The target is a Fis family transcriptional regulator from Burkholderiaceae.

Target sequence: MSLENHLALAAVQAGAGGQAQMSCLLRVVYLAWFLRDVIPADVDIELVRQGERVLESCIERAVASRKWALQADELNIVGQILSLHDAQLAAAPSHQYVREWEQLQAFLKSGRASVLDS

Starting binder sequence: NLFRRSFESQREQKNKLKKVVAKIDSEDLQKIKKHLSSFRRIIFLFLVMELREALEEGDDEKAEEVLEEMLEFLEEHPELAELLEELYEKHSQ

This is the structural model for those sequences.
């Protein structure tokens, strides 16, 4: 899980990222929010919102250019979210991770605005 | 509007979707963004790229899977479906 996430970011950084790597990174951004209570420190909600915006901008550019690329400042933001999520993975029992992954799937199907906008 | 074609087969709807998705430009993207919240926008644009990549790779099974997901998405977003019909006609001349 953690290795897969970091390899996805590295692939995008190297210009070799594709839809699978972007799907992985999107999942991490939203899981970081759903797992916000697993670690004792408050999750920086603005960092997670930045991650959503960064990935949206990346997708929009990919629609125009047919290439998945993150700019240097965008790579930094996503990297910080991956580090946050590593701490969550280390702290979360496996059943809690599965429960929040299932909650993410339900959220994706719900047609609601982003949880980060509320 | 894709649902107004209630007499069209699902195959015909998928063919229209493939054609419009291939031709979405920057102007079209700005119109699409106005009909979707940021989260739903991310989902839809991800499906657009997923379909394009499957078609470019010749992965017909994946392309069919994505098309079915896109049609389900559009059933929940009728205003976007109407916009996509307009964009299809614009690009079809």

All structures and binding effects here are computed rather than measured, so they could be mistaken.

## Candidate 1: position 52

With the starting binder as the parent, glutamine in place of Arg52 lowers predicted affinity. Both side chains hydrogen-bond to the backbone of target Val63, and glutamine removes a positive charge from beside target Arg66, which looks helpful. However, the binder's Leu45 loses its hold on target Ile59 and Val63, and that lost hydrophobic packing may outweigh the electrostatic relief.

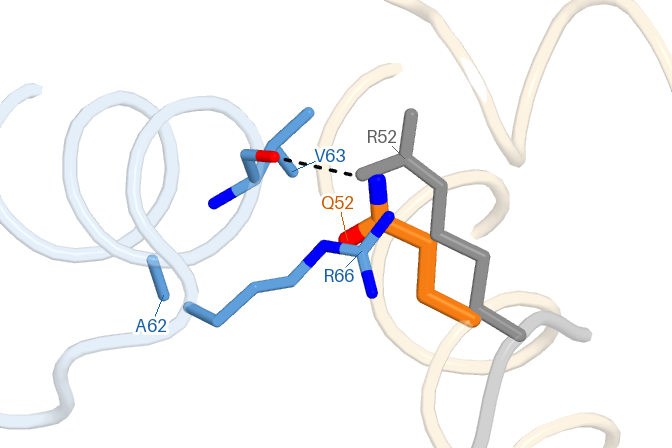
Glutamine in place of Arg52 near target Ala62, Val63 and Arg66, with the old side chain gray, the new one orange and target residues blue. Only one of the repeated predictions is pictured each time, with dashes for its possible hydrogen bonds; the text counts only contacts that most of the models share.

## Candidate 2: positions 24, 40 and 56

Assuming the binder acquires alanine in place of Ile24, asparagine in place of Arg40 and glutamine in place of Glu56, the complex is expected to be far less stable. No reliable pose emerges. In the parent, Ile24 only grazes the target, but Arg40 hydrogen-bonds to the backbone of target Leu108, and Glu56 forms a salt bridge with target Arg66. Shortening one and neutralizing the other plausibly removes two polar anchors.

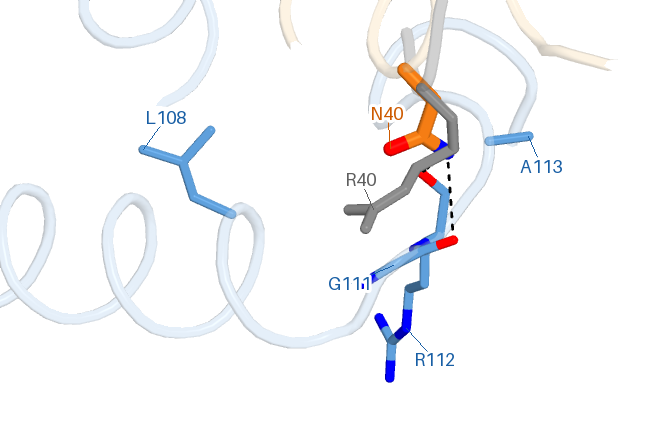
Asparagine in place of Arg40, with target Leu108, Gly111, Arg112 and Ala113.

## Candidate 3: positions 39, 43 and 50

The variant with tryptophan in place of Phe39, leucine in place of Ile43 and leucine in place of Glu50 binds far less favorably than the parent in the model. Its position on the target is uncertain. The parent's Phe39 nestles among target Tyr30, Phe107, Leu108 and Ser114, where a double ring may be too bulky. Leucine also cannot replace Glu50's hydrogen bond to target Gln19, while Ile43 has little contact to lose.

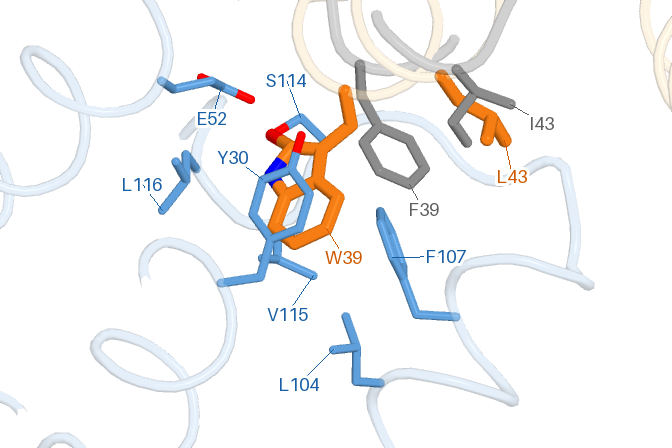
Tryptophan in place of Phe39 and leucine in place of Ile43, with target residues including Tyr30, Phe107 and Ser114.

## Candidate 4: positions 46, 49 and 50

Against the parent, methionine in place of Phe46, alanine in place of Met49 and arginine in place of Glu50 together raise predicted affinity. All three lie on the binder's third helix, its main contact surface. Met46 keeps the ring's contacts with target Gln19, Met22 and Leu26, and trades Ser23 and Trp68 for Ile59. Ala49 touches only target Trp68, and Arg50 rests against target Gln19 without the old hydrogen bond.

A flexible chain and a smaller neighbor may let the helix settle more comfortably, although no single substitution can take the credit. This candidate becomes the parent.

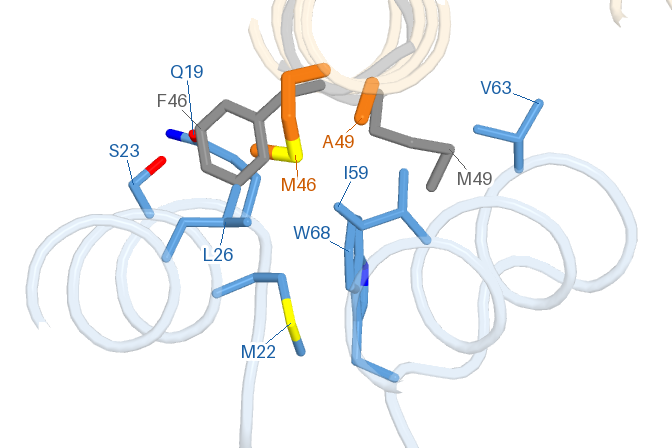
Methionine in place of Phe46 and alanine in place of Met49, with target residues including Met22, Leu26, Ile59 and Trp68.

## Candidate 5: positions 29, 33 and 56

If the binder takes phenylalanine in place of Leu29, proline in place of Lys33 and arginine in place of Glu56, the modelled complex is much less stable. Phe29 still touches target Val63 but loses Ala64. Proline gives up the salt bridge to target Glu60 and may distort the binder's second helix. Arg56 turns an attraction to target Arg66 into a meeting of like charges. The two lost salt bridges are a likely explanation.

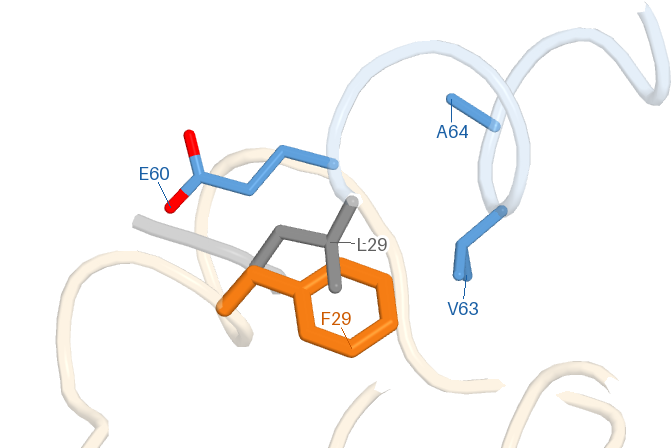
Phenylalanine in place of Leu29, with target Glu60, Val63 and Ala64.

## Candidate 6: positions 33, 39 and 53

With serine in place of Lys33, glutamate in place of Phe39 and arginine in place of Glu53, the binder is computed to bind far less favorably. The model finds no convincing placement. Serine cannot form the salt bridge to target Glu60, and glutamate would put a charge against the rings of target Tyr30 and Phe107. The parent's Glu53 hydrogen bond to target Gln19 is also at stake.

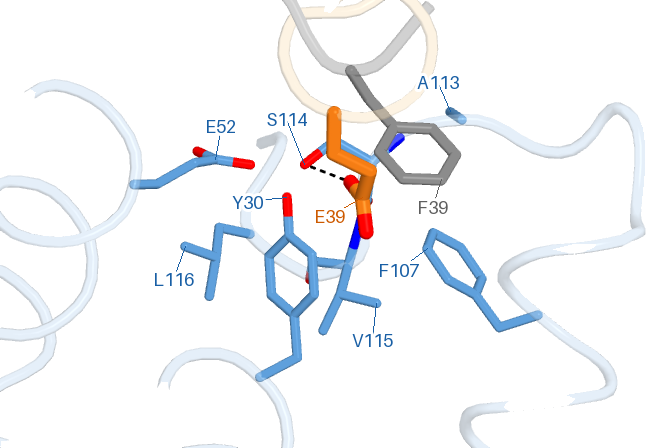
Glutamate in place of Phe39, with target residues including Tyr30, Glu52 and Phe107.

## Candidate 7: position 40

Relative to the parent, lysine in place of Arg40 lowers predicted affinity. Lysine keeps the charge and still lies against target Arg112, but the hydrogen bond to the backbone of target Gly111 disappears. This suggests that the target's loop favors arginine's reach and its broad hydrogen-bonding head over positive charge alone.

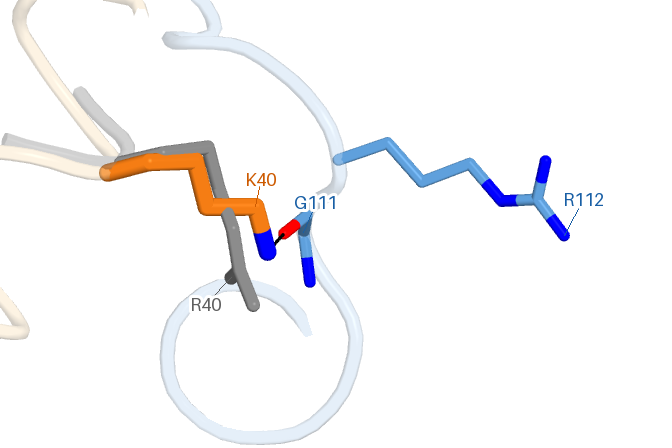
Lysine in place of Arg40, with target Gly111 and Arg112.

## Candidate 8: positions 39, 42 and 45

Given leucine in place of Phe39, asparagine in place of Ile42 and threonine in place of Leu45, the complex is expected to be far less stable. There is no dependable pose to inspect. The original side chains form a hydrophobic stripe, with Phe39 on target Tyr30 and Phe107, Ile42 on target Leu26, and Leu45 on target Ile59. Making the stripe smaller and more polar probably leaves too little oily surface to bury.

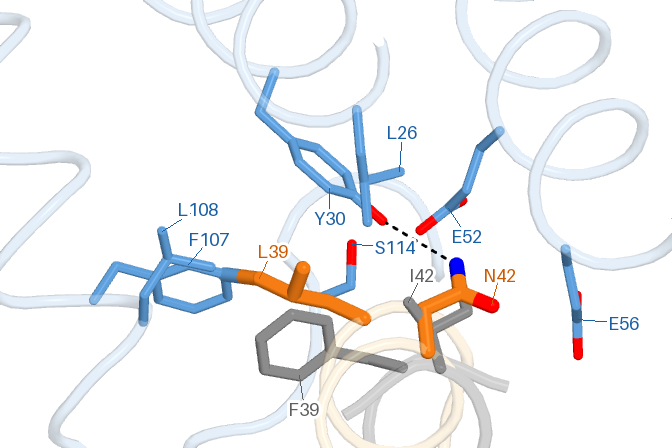
Leucine in place of Phe39 and asparagine in place of Ile42, with target residues including Leu26, Tyr30 and Phe107.

## Candidate 9: positions 45, 46 and 50

The variant carrying glutamate in place of Leu45, tyrosine in place of Met46 and glutamate in place of Arg50 binds much less favorably in the model. It also adopts a different pose. Glu45 makes no lasting contact, Tyr46 leaves target Met22 and Leu26 for Val63 and Trp68, and Glu50 pairs with target Arg66. A negative charge where leucine lay against target Ile59 and Glu60 may help drive the move.

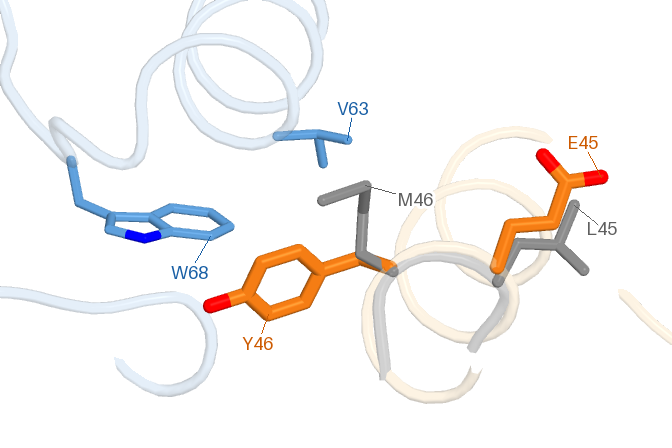
Tyrosine in place of Met46 and glutamate in place of Leu45, with target Val63 and Trp68 and the old binder laid onto the new pose.

## Candidate 10: positions 38, 46 and 50

Measured against the parent's prediction, tyrosine in place of Ser38, alanine in place of Met46 and tyrosine in place of Arg50 lower computed affinity sharply. The binder shifts, and both tyrosines find new contacts: Tyr38 with target Glu52, Glu56 and Ser114, and Tyr50 with target Trp68 and the Gln19 backbone. Ala46, however, no longer reaches target Met22, Leu26 or Ile59. Added contacts on either side apparently cannot make up for vacating this hydrophobic center.

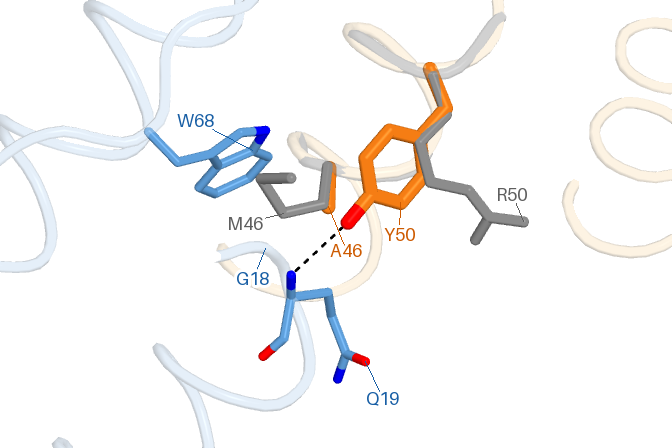
Alanine in place of Met46 and tyrosine in place of Arg50, with target Gly18, Gln19 and Trp68 and the old binder laid onto the new pose.

## Candidate 11: positions 39, 50 and 53

Should the binder gain methionine in place of Phe39, histidine in place of Arg50 and arginine in place of Glu53, the predicted complex is far less stable. Met39 stays on target Tyr30 and Phe107 but slips off Gly111 and Ala113, while His50 still touches target Gln19. Arg53 loses the hydrogen bond to Gln19 and only brushes the target, near Arg66. Losing the ring and reversing the charge could both contribute.

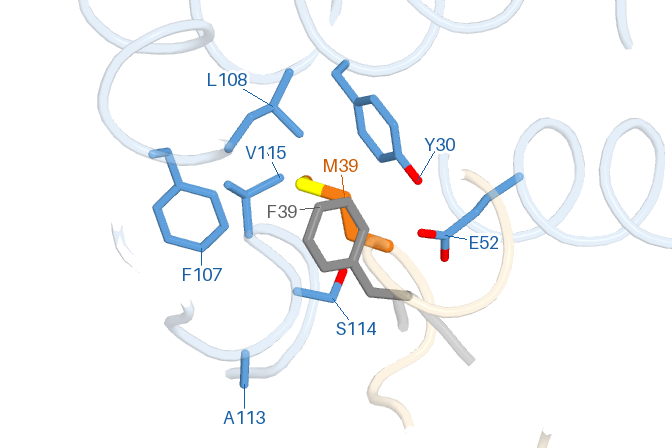
Methionine in place of Phe39, with target residues including Tyr30, Phe107, Leu108 and Ser114.

## Candidate 12: position 47

In the model, the variant with lysine in place of Leu47 binds more favorably than the parent. Neither side chain makes steady contact with the target. Elsewhere, the binder's Met46 picks up target Trp68, and its Leu29 moves from target Val63 to Glu60. Lysine may suit a position outside the interface better, but the contacts do not clearly explain the gain. This candidate is the new parent.

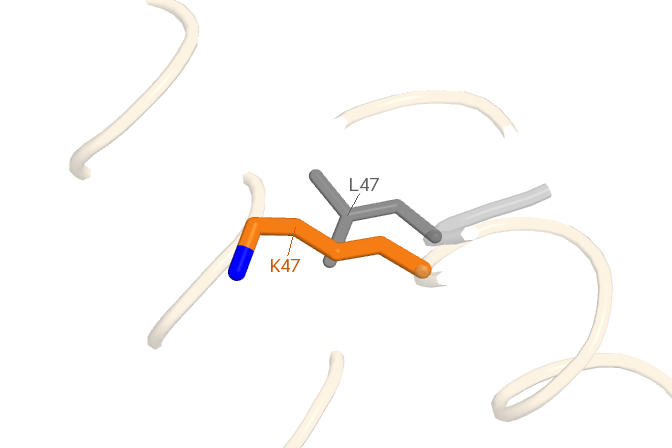
Lysine in place of Leu47, with no target residue close enough to be drawn.

## Candidate 13: positions 33, 39 and 42

Compared with the parent, arginine in place of Lys33, glycine in place of Phe39 and proline in place of Ile42 lower predicted affinity. Arg33 forms salt bridges to both target Glu56 and Glu60. Gly39 exchanges all the ring's packing for a backbone hydrogen bond to target Tyr30, and Pro42 keeps target Leu26 and Glu56 but loses Glu52. Reduced packing, along with two residues that disfavor helices, probably outweighs the new bonds.

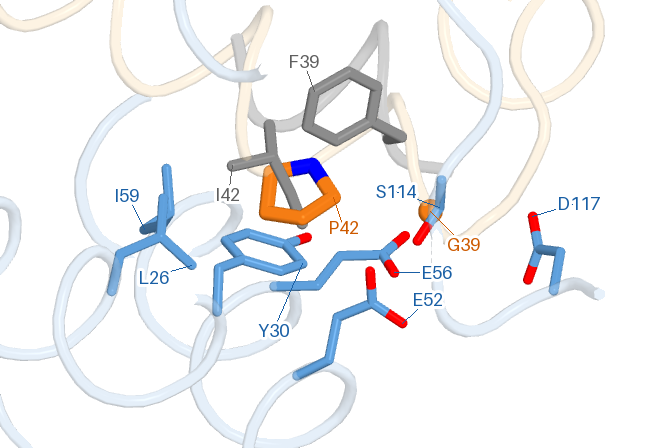
Glycine in place of Phe39 and proline in place of Ile42, with target residues including Leu26, Tyr30, Glu52 and Glu56.

## Candidate 14: positions 29, 45 and 52

Assuming valine in place of Leu29, phenylalanine in place of Leu45 and glutamine in place of Arg52, the complex is predicted to be more stable. Val29 keeps the contact with target Glu60. Phe45 covers target Glu60 and Val63, though no longer Ile59. Gln52 preserves the hydrogen bond to the Val63 backbone while removing the like charge beside target Arg66.

That same glutamine was unfavorable alone in the starting binder, so its effect may depend on its neighbors, or the other substitutions may supply the gain. All three carry forward into the parent.

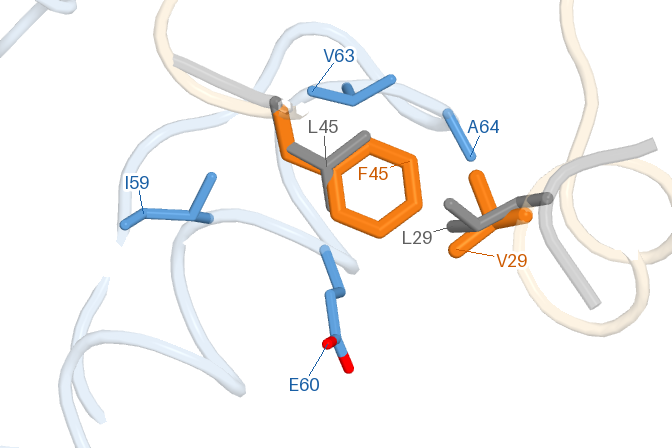
Phenylalanine in place of Leu45 and valine in place of Leu29, with target Ile59, Glu60, Val63 and Ala64.

## Candidate 15: positions 33, 37 and 84

The variant with arginine in place of Lys33, proline in place of Ser37 and methionine in place of Leu84 binds about as favorably as the parent in the model. Arg33 again adds a salt bridge to target Glu56, which the binder's Arg41 already engages, so it may offer little more. Pro37 loses only a glancing touch on target Arg112, and position 84 stays out of the interface. The parent is retained.

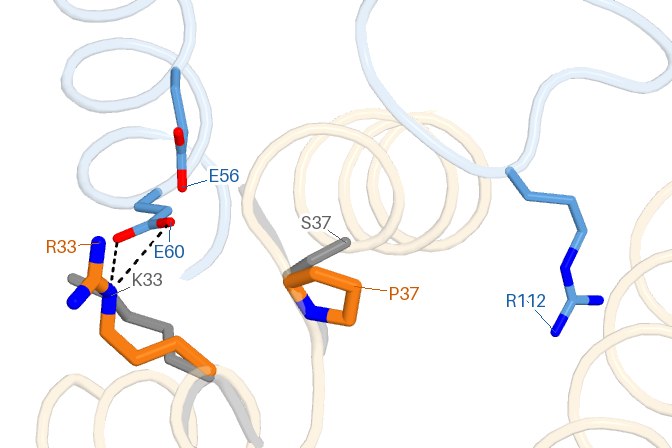
Arginine in place of Lys33 and proline in place of Ser37, with target Glu56, Glu60 and Arg112.

## Candidate 16: position 39

With the parent as the baseline, tyrosine in place of Phe39 leaves predicted affinity about the same. The ring keeps its contacts with target Tyr30, Phe107, Gly111, Ala113 and Ser114, and adds Arg112. The site seems to accept the hydroxyl without rewarding it, and the parent keeps phenylalanine.

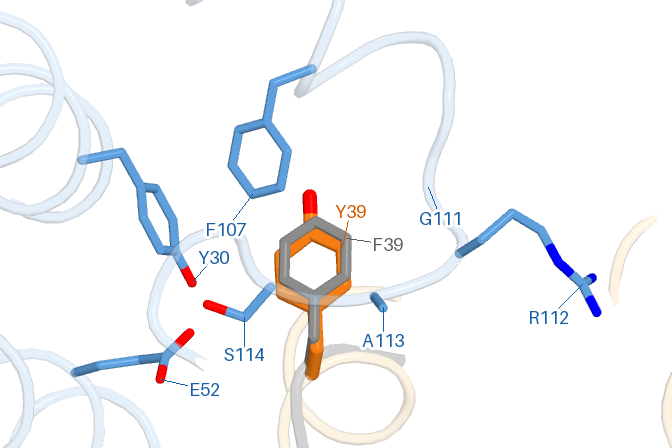
Tyrosine in place of Phe39, with target residues including Tyr30, Phe107, Arg112 and Ser114.

## What this target wants

The best design overall is candidate 14, which combines its own substitutions with those of candidates 4 and 12. It is predicted to bind far better than the starting binder, with a confidently modelled interface.

Final binder sequence: NLFRRSFESQREQKNKLKKVVAKIDSEDVQKIKKHLSSFRRIIFFMKVARLQEALEEGDDEKAEEVLEEMLEFLEEHPELAELLEELYEKHSQ

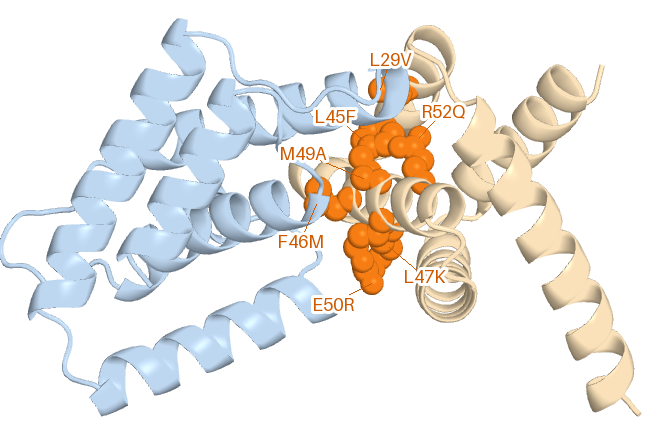
The final complex, with the target pale blue, the binder pale orange and side chains that differ from the start as orange spheres.

The predictions favor a hydrophobic stripe along the binder's third helix. That means phenylalanine or tyrosine at 39 against target Tyr30 and Phe107, isoleucine at 42 against Leu26, a large nonpolar residue at 45 over Val63, and methionine at 46 reaching Met22, Leu26 and Ile59. The best combination pairs these with a small alanine at 49 and lysine at the noncontacting position 47.

Around the stripe, they favor well-matched polar partners. Binder Lys33, or arginine there, meets target Glu60, and binder Arg41 meets target Glu56. Binder Glu56 pairs with target Arg66, and binder Glu53 hydrogen-bonds to target Gln19. Position 40 prefers arginine to lysine for the target's Gly111 loop, while 52 bonds to the Val63 backbone with either glutamine or arginine.

The predictions discourage shrinking the stripe, putting charged or polar groups into it, and swapping the glutamates at 53 and 56 for arginine near target Arg66. Those warnings come from substitutions made in combination, so they apply more firmly to the pattern than to any one residue.